Design review of a minibinder against a bacterial EndoU nuclease domain

The binder covers a surface of strands and loops, mixing aromatic, small nonpolar, polar and basic residues, on an EndoU nuclease domain-containing protein from Pseudomonadota. It has 82 residues and three helices, and serves as the first lead. All structures and binding outcomes here are computed, with none measured in a laboratory.

Target sequence: MDRFVNALPLGLLAACCSLPALAQIDCSAGAAGVNPVPVQIGAGLANSRMNPQISQRHIFCGEVNAAGVATGFHSRPNSHDPLLGAAPGAPFAARITAGVQYIVQPGINHPGPYRYLGRGIQVANAAGVMVPKAAPSTFFPDSCSQVQVIASIRYAYTHPFKDVGPFVPPPPPGGPARPPYANFFAGPSAPLIGAVGYCTGEGGNPFTVGGYIKQVAGLWTLSTVYPIASF

Starting binder: SSEELERALRRYEELIRMFDRLEERAKRTGSKEEQRMLDKLLDALQYVSDHIDDEDFDFDFFFRFFFELEDAVRNLGIDFDF

Predicted structure:
């Protein structure tokens, strides 16, 4: 066996090293990869309820809020928990410690890592100390890249289901208790089965994405977004 | 108020216990009604965790929402509350 077997990995390692850097999210303070991005891309498009920004840090890193509650963390591309840095071996920004459980629902149409619960979630606070998240999170499939997740959030927000979203009139008074409807949205993760560039579930099926909008420091922001189990 | 926040955090912990109890039961029964309720509890938990520290968190709405969920879970025949 010659050195080409050992030397062949150098070319592959260079490509693999590039790919792992894209696959594991850097959540360190100031990391540009989790900066907010607008729902609609285009020159001169202003922030508004129709064109809010997406809180990538909430989705891919999680956050510890002022009440000390660990929140967020709804996607970990390639099953890699995010780091507080770009280098291998950096401390975790968030992690799943109790394993992954598939949601029993939705039924037979969702084999594989789709709409699953991450349990035993820990989220690093500003000091880098892990805070347990008491509640489980629903996760976008781990097979979805950060780009695919963002594309699906953009699609869901701009193509809301008829009964929800920024253009839907509020429901009549006396209905079930729910957060203000003007701040809730839900839509499909993709335009059609097998749509390339989107996050899809089993068999390439779109799933429901939803969440909430609020102002954060004067900017309309999708403050949280996740696969919705009920709608 | 800090009293309302403390009460809300206790109710949040109760939601987690309701979810865990119902999840265990739903795995055994396969009931679609129980799965729909799990979905509602899960969405409630994710809403509360993300918003409970908002300056404008609507405690009155949350307490009504909690009561409706608790009542619905009891109507499925699940005895809860420790």
């Amino acid at each position: 066996m010659d050195r080409f077997v050992n030397a062949l990995p150098l070319g592959l390692l260079a490509a693999c090293c590039s790919l792992p850097a894209l696959a594991q999210i850097d959540c360190s303070a100031g990391a540009a990869g989790v900066n907010p991005v607008p729902v609609q891309i285009g020159a001169g498009l202003a922030n508004s309820r129709m064109n809010p920004q997406i809180s990538q840090r909430h989705i891919f890193c999680g956050e510890v809020n002022a009440a000390g509650v660990a929140t967020g963390f709804h996607s970990r591309p390639n099953s890699h928990d995010p780091l507080l840095g770009a280098a291998p071996g950096a401390p975790f920004a968030a992690r799943i410690t109790a394993g992954v459980q598939y949601i029993v629902q939705p039924g037979i149409n969702h084999p594989g890592p789709y709409r699953y619960l991450g349990r035993g979630i820990q989220v690093a606070n500003a000091a880098g100390v892990m805070v347990p998240k008491a509640a489980p999170s629903t996760f976008f499939p781990d097979s979805c890249s950060q780009v695919q997740v963002i594309a699906s959030i953009r699609y869901a927000y701009t193509h809301p289901f008829k009964d929800v979203g920024p253009f839907v009139p509020p429901p009549p008074p006396g209905g079930p208790a729910r957060p203000p409807y003007a701040n809730f949205f839900a839509g499909p993760s993709a335009p059609l089965i097998g749509a390339v560039g989107y996050c899809t579930g089993e068999g390439g099926n779109p799933f429901t994405v939803g969440g909430y909008i609020k102002q954060v420091a004067g900017l309309w922001t999708l403050s949280t977004v996740y696969p919705i189990a009920s709608f | 108020s800090s009293e309302e926040l403390e009460r809300a955090l206790r109710r949040y912990e109760e939601l987690i216990r309701m979810f865990d109890r119902l999840e265990e039961r739903a795995k055994r029964t396969g009931s679609k009604e129980e799965q729909r309720m799990l979905d509602k509890l899960l969405d409630a938990l994710q809403y509360v965790s993300d918003h409970i520290d908002d300056e404008d968190f609507d405690f009155d709405f949350f307490f009504r929402f909690f009561f409706e969920l608790e009542d619905a879970v009891r109507n499925l025949g699940i005895d809860f509350d420790f």

Candidate 1. With Gln46→Tyr and Ser49→Gly, the binder is predicted to perform far better than the starting design. In helix 2, Gln46 hydrogen-bonds to target Thr138 and touches Tyr226. Its replacement rests against target His74 and Tyr226 and bonds to the backbone of Pro136 and Thr138, plausibly suiting a site that offers both rings and polar groups. Gly49 adds a backbone hydrogen bond to target Asn65. The pose also shifts, and neither mutation can take sole credit. Both carry forward.

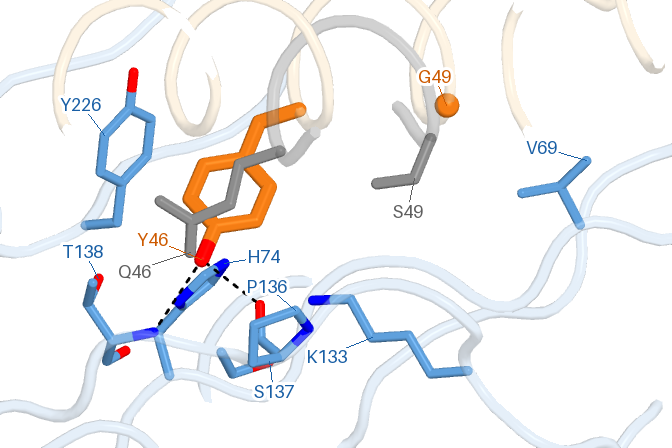
Gln46→Tyr and Ser49→Gly near target His74, Pro136, Thr138 and Tyr226, with old side chains gray, new ones orange and target residues blue. Only one of the repeated predictions is pictured each time, with dashes for its possible hydrogen bonds; the discussion ignores those that don't recur across predictions.

Candidate 2. Following Asp39→Ser, Tyr47→Phe, Phe61→Leu and Phe65→Val, modelled binding is essentially unchanged. Ser39 gives up a hydrogen bond to target Ser230, Phe47 retains target Tyr212, and the smaller helix 3 residues still reach target Pro180. The Tyr47 hydroxyl appears dispensable.

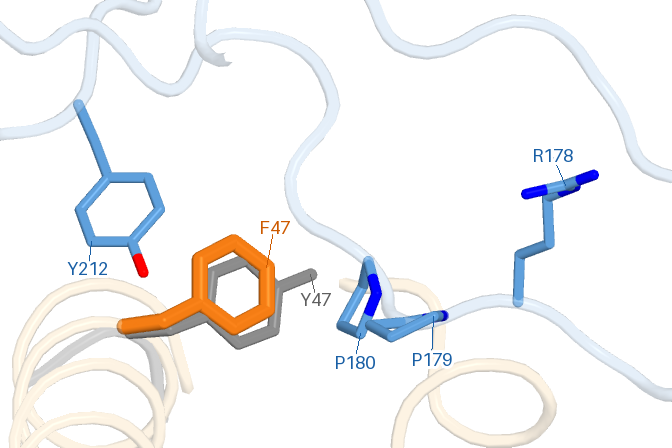
Tyr47→Phe beside target Pro179, Pro180 and Tyr212.

Candidate 3. Together, Asp20→Arg, Asp39→Lys, Asp43→Ser and Asp50→Pro severely compromise predicted affinity. No reliable placement emerges, so explanations are tentative. Arg20 puts a positive charge where Asp20 pairs with target Arg119. Proline cannot reproduce Asp50's bonds to target His58 and Thr224, and may distort helix 2.

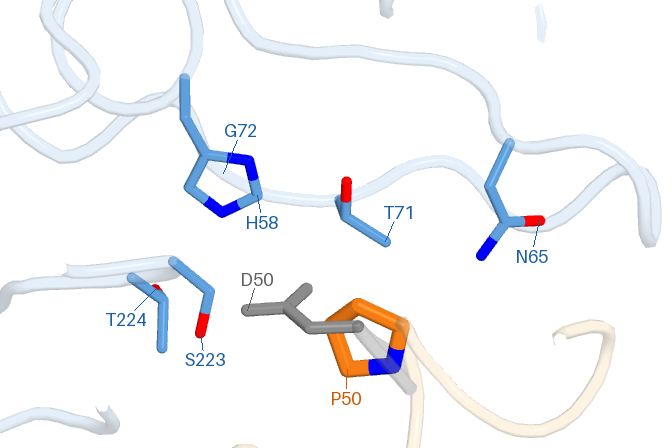
Asp50→Pro, laid onto the earlier pose, near target His58, Thr71 and Thr224.

Candidate 4. The variant carrying Gly49→Asp, Asp53→Ile, Asp54→Phe and Asp56→Glu is predicted to perform far worse than the current lead. Asp49 now presses against target Thr71, while binder Asp50 loses Thr71 and its bond to His58, suggesting crowding. In the binder's loop, Ile53 drops a hydrogen bond to target Ala66, and Phe54 forfeits the salt bridge to target Lys214.

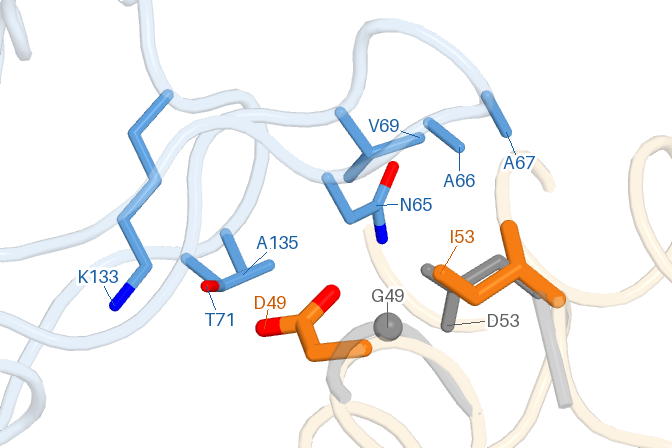
Gly49→Asp and Asp53→Ile near target Asn65, Ala66, Ala67 and Thr71.

Candidate 5. After Asp20→His and Ile52→Asn, computed binding is greatly impaired. His20, in helix 1, trades the salt bridge with target Arg119 for a hydrogen bond to the Ala134 backbone, and Asn52 bonds to target Asn65. The new bonds probably do not make up for the lost charge pair.

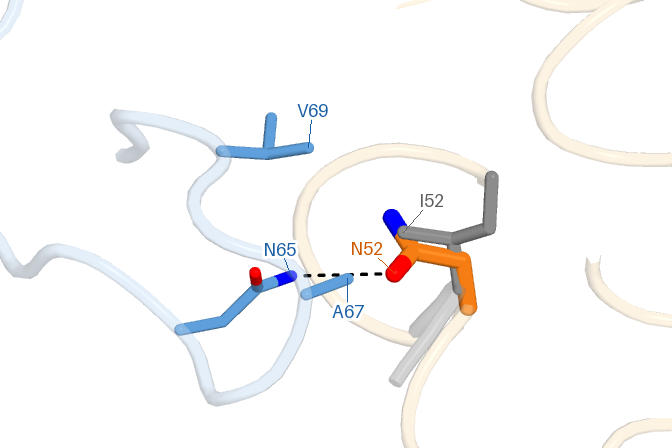
Ile52→Asn beside target Asn65, Ala67 and Val69.

Candidate 6. Introducing Lys27→Leu, Leu42→Ile, Asp43→Ala and Ile52→Val improves predicted affinity. Ile42 settles against target Tyr226, whereas Leu42 only grazes the surface. Ala43 loses contact with target Phe184 and a hydrogen bond to Tyr226, but keeps its backbone bond to Tyr212. Leu27 and Val52 stay peripheral. A more nonpolar face around target Tyr226 may be the benefit, though no mutation is isolated. All four enter the current lead.

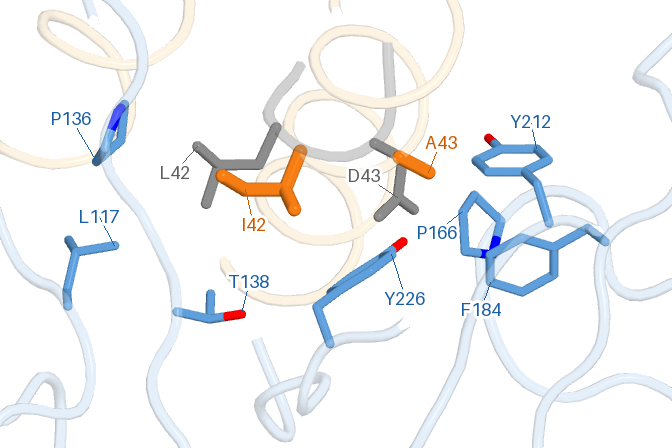
Asp43→Ala and Leu42→Ile near target Phe184, Tyr212 and Tyr226.

Candidate 7. The Leu5→Met, Tyr12→Trp variant is predicted to perform worse than the current lead. Met5 remains marginal. Trp12 keeps target Val69 and adds Ala134, but binder Ile16 loses target Ala135, so the larger ring may disturb how helix 1 sits.

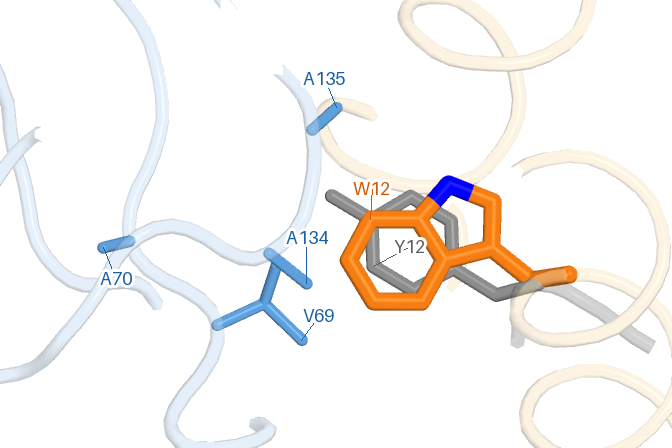
Tyr12→Trp near target Val69, Ala134 and Ala135.

Candidate 8. Following Ile42→Val, Asp50→Glu, Asp53→Ser and Phe61→Leu, modelled binding is impaired. Val42 retains target Tyr226. Glu50 still bonds to target His58 but loses Thr224 and Thr71, suggesting that length matters here as well as charge. Ser53 lacks the bond to target Ala66, and Leu61 loses steady contact.

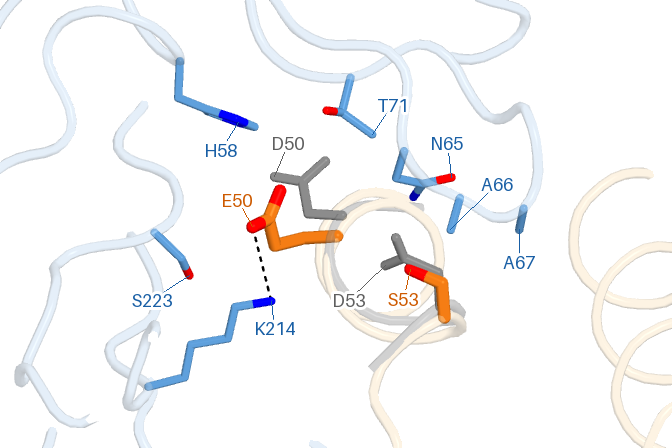
Asp50→Glu and Asp53→Ser near target His58, Asn65, Ala66 and Lys214.

Candidate 9. With Glu23→Gln, Tyr47→Trp, Asp53→Ala and Phe65→Leu, expected affinity is conserved. Gln23 replaces a salt bridge to target Arg119 with hydrogen bonds to Arg119 and Gln101, so this position seems not to need a charge. Trp47 keeps target Tyr212, and Ala53 stays against the target loop without its hydrogen bond.

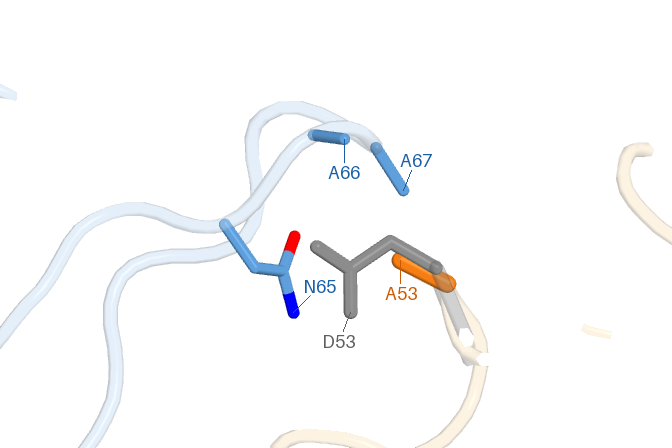
Asp53→Ala beside target Asn65, Ala66 and Ala67.

Candidate 10. The variant with Arg36→Lys, Lys40→Asn, Leu45→Ala and Phe65→Lys is predicted to perform on par with the current lead. Asn40 and Lys65 both engage target Pro166, and Lys65 also reaches Phe167. Meanwhile Ala45 largely withdraws from target Ala135, and binder Ile42 moves from target Tyr226 to Pro136. Gains and losses may cancel.

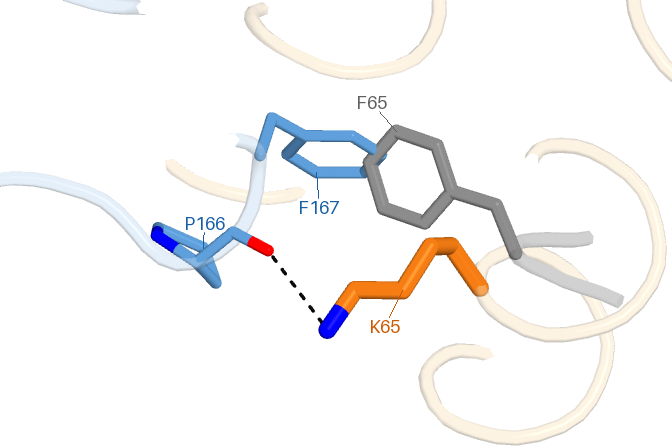
Phe65→Lys beside target Pro166 and Phe167.

Candidate 11. After Leu5→Tyr, Ala44→Lys, Asp50→Trp and Phe65→Tyr, predicted binding is greatly impaired. The complex cannot be modelled with confidence. Trp50 is the likeliest cause, since the other positions make little contact and its bulky ring replaces a small acid fitted among target His58, Thr71 and Thr224.

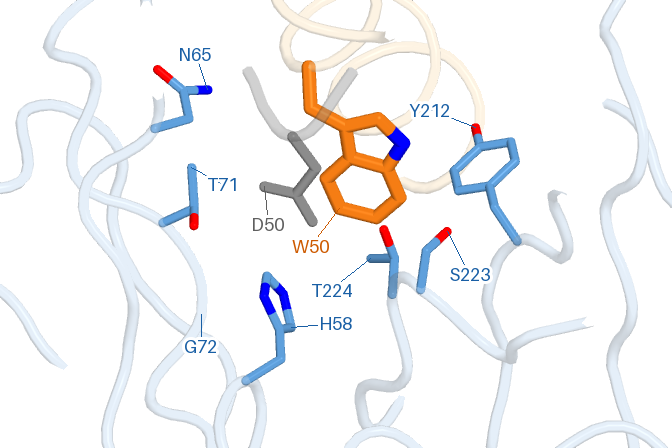
Asp50→Trp, laid onto the earlier pose, near target His58, Thr71 and Thr224.

Candidate 12. Introducing Leu38→Ile and Asp39→Gln sharply lowers computed affinity. Ile38 reaches target Phe231, and Gln39 leaves target Ile228 to hydrogen-bond with Ala229 and Ser230. Elsewhere, binder Ile16, Ile42 and Ala43 lose their respective contacts with target Ala135, Tyr226 and Tyr212. Gripping the target's C-terminus may pull the binder off more valuable central contacts.

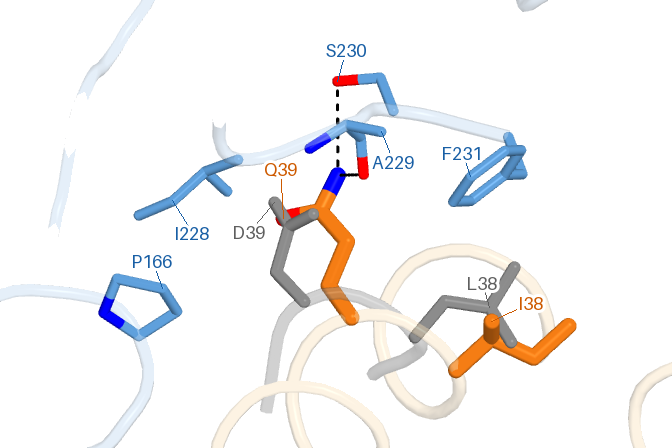
Asp39→Gln and Leu38→Ile near target Ile228, Ala229, Ser230 and Phe231.

Candidate 13. With Tyr12→Trp, Asp20→Ser, Tyr46→His and Phe61→Leu, the binder is predicted to perform far worse than the current lead. His46 keeps target His74 and Tyr226 but loses the backbone bonds to Pro136 and Thr138, probably for lack of reach. Ser20 abandons target Arg119, and Trp12 again coincides with binder Ile16 leaving target Ala135. Any of these could contribute.

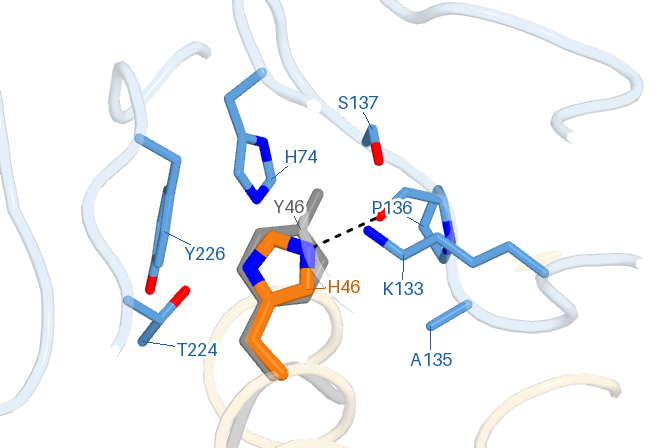
Tyr46→His near target His74, Pro136 and Tyr226.

Candidate 14. Following Asp53→Ala and Phe66→Tyr, modelled binding is about the same. Binder position 66 has no stable contact either way. Ala53 lies against target Asn65, Ala66 and Ala67, further evidence that Asp53's hydrogen bond is expendable.

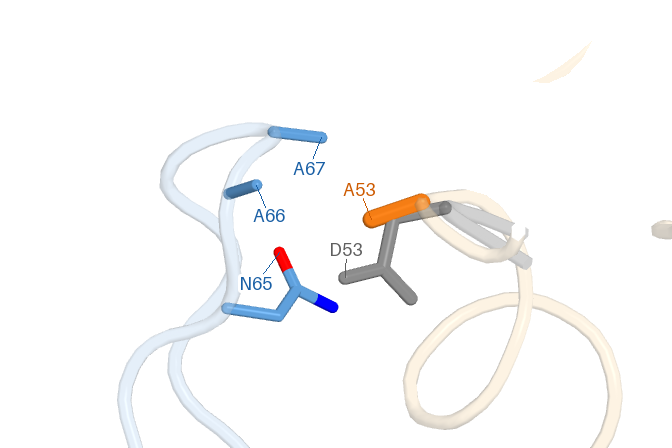
Asp53→Ala near target Asn65, Ala66 and Ala67.

Candidate 15. Together, Arg17→Glu and Gln35→Phe conserve predicted affinity. The charge reversal lies outside the interface, and Phe35, like the glutamine, only brushes target Gln105 and Ser230, apparently burying too little to matter.

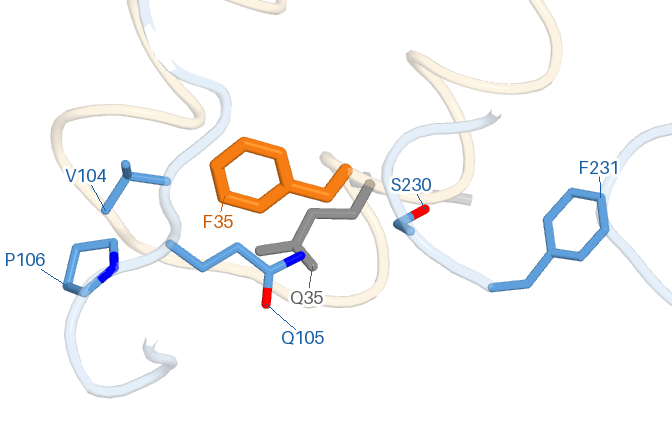
Gln35→Phe near target Gln105, Ser230 and Phe231.

Candidate 16. The Arg7→Lys, Arg25→Gln variant is expected to perform on par with the current lead. Neither helix 1 position holds a contact with the target before or after.

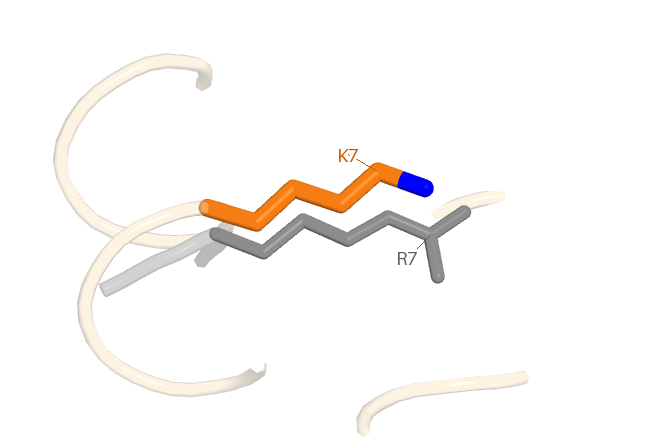
Arg7→Lys, with no target residue close enough to be drawn.

Candidate 17. After Phe19→Val, Leu38→Phe, Asp39→Glu and Tyr47→Phe, computed binding is greatly impaired. Val19 keeps target Pro136 but loses Leu117, which Phe38 now touches. Glu39 spreads over target Ile228, Ala229 and Ser230, and Phe47 retains target Tyr212. As in candidate 12, binder Ile16 and Ile42 lose target Ala135 and Tyr226, again suggesting that added C-terminal contact unseats the binder.

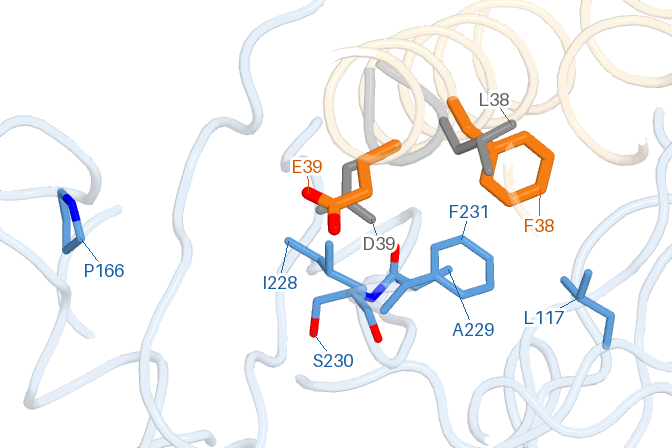
Asp39→Glu and Leu38→Phe near target Leu117, Ile228, Ala229 and Ser230.

The best design is candidate 6, which carries Lys27→Leu, Leu42→Ile, Asp43→Ala, Gln46→Tyr, Ser49→Gly and Ile52→Val. Its interface is modelled confidently, and it is predicted to bind far better than the starting design.

Final binder: SSEELERALRRYEELIRMFDRLEERALRTGSKEEQRMLDKLIAALYYVGDHVDDEDFDFDFFFRFFFELEDAVRNLGIDFDF

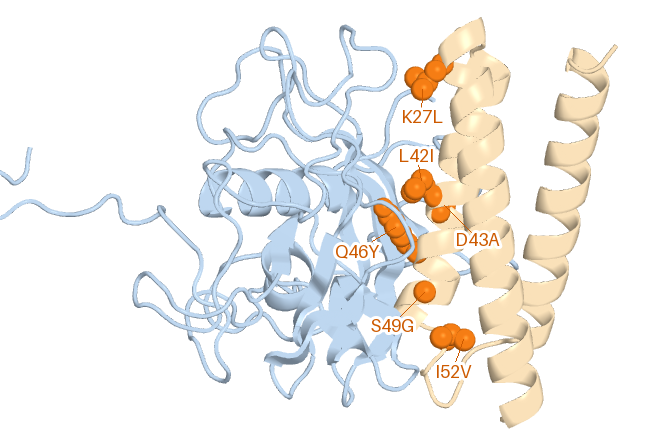
The final complex, with the target pale blue, the binder pale orange and side chains that differ from the start as orange spheres.

The predictions favor an interface centered on helix 2, although every mutation is assessed alongside others. Binder Tyr46 supplies a ring for target His74 and Tyr226 and the reach to bond to nearby backbone. Gly49 leaves room beside target Asn65 and Thr71, while Asp50 offers a short acid to target His58 and Thr224. Nonpolar Ile42 and small Ala43 suit the area around target Tyr226, and binder position 47 accepts Tyr, Phe or Trp against target Tyr212.

On the flanks, the predictions favor keeping binder Asp20 paired with target Arg119 and binder Asp54 with target Lys214. Binder Ile16 and Phe19 provide nonpolar cover for the target's Ala134–Pro136 loop and Leu117. Binder positions 23, 53 and 65 appear more tolerant. The changes to avoid, all seen only in candidates predicted to be weaker, are replacing Asp20 or Asp50, enlarging Tyr12 or Gly49, shortening Phe19 or Tyr46, and lengthening residue 39 toward the target's C-terminus.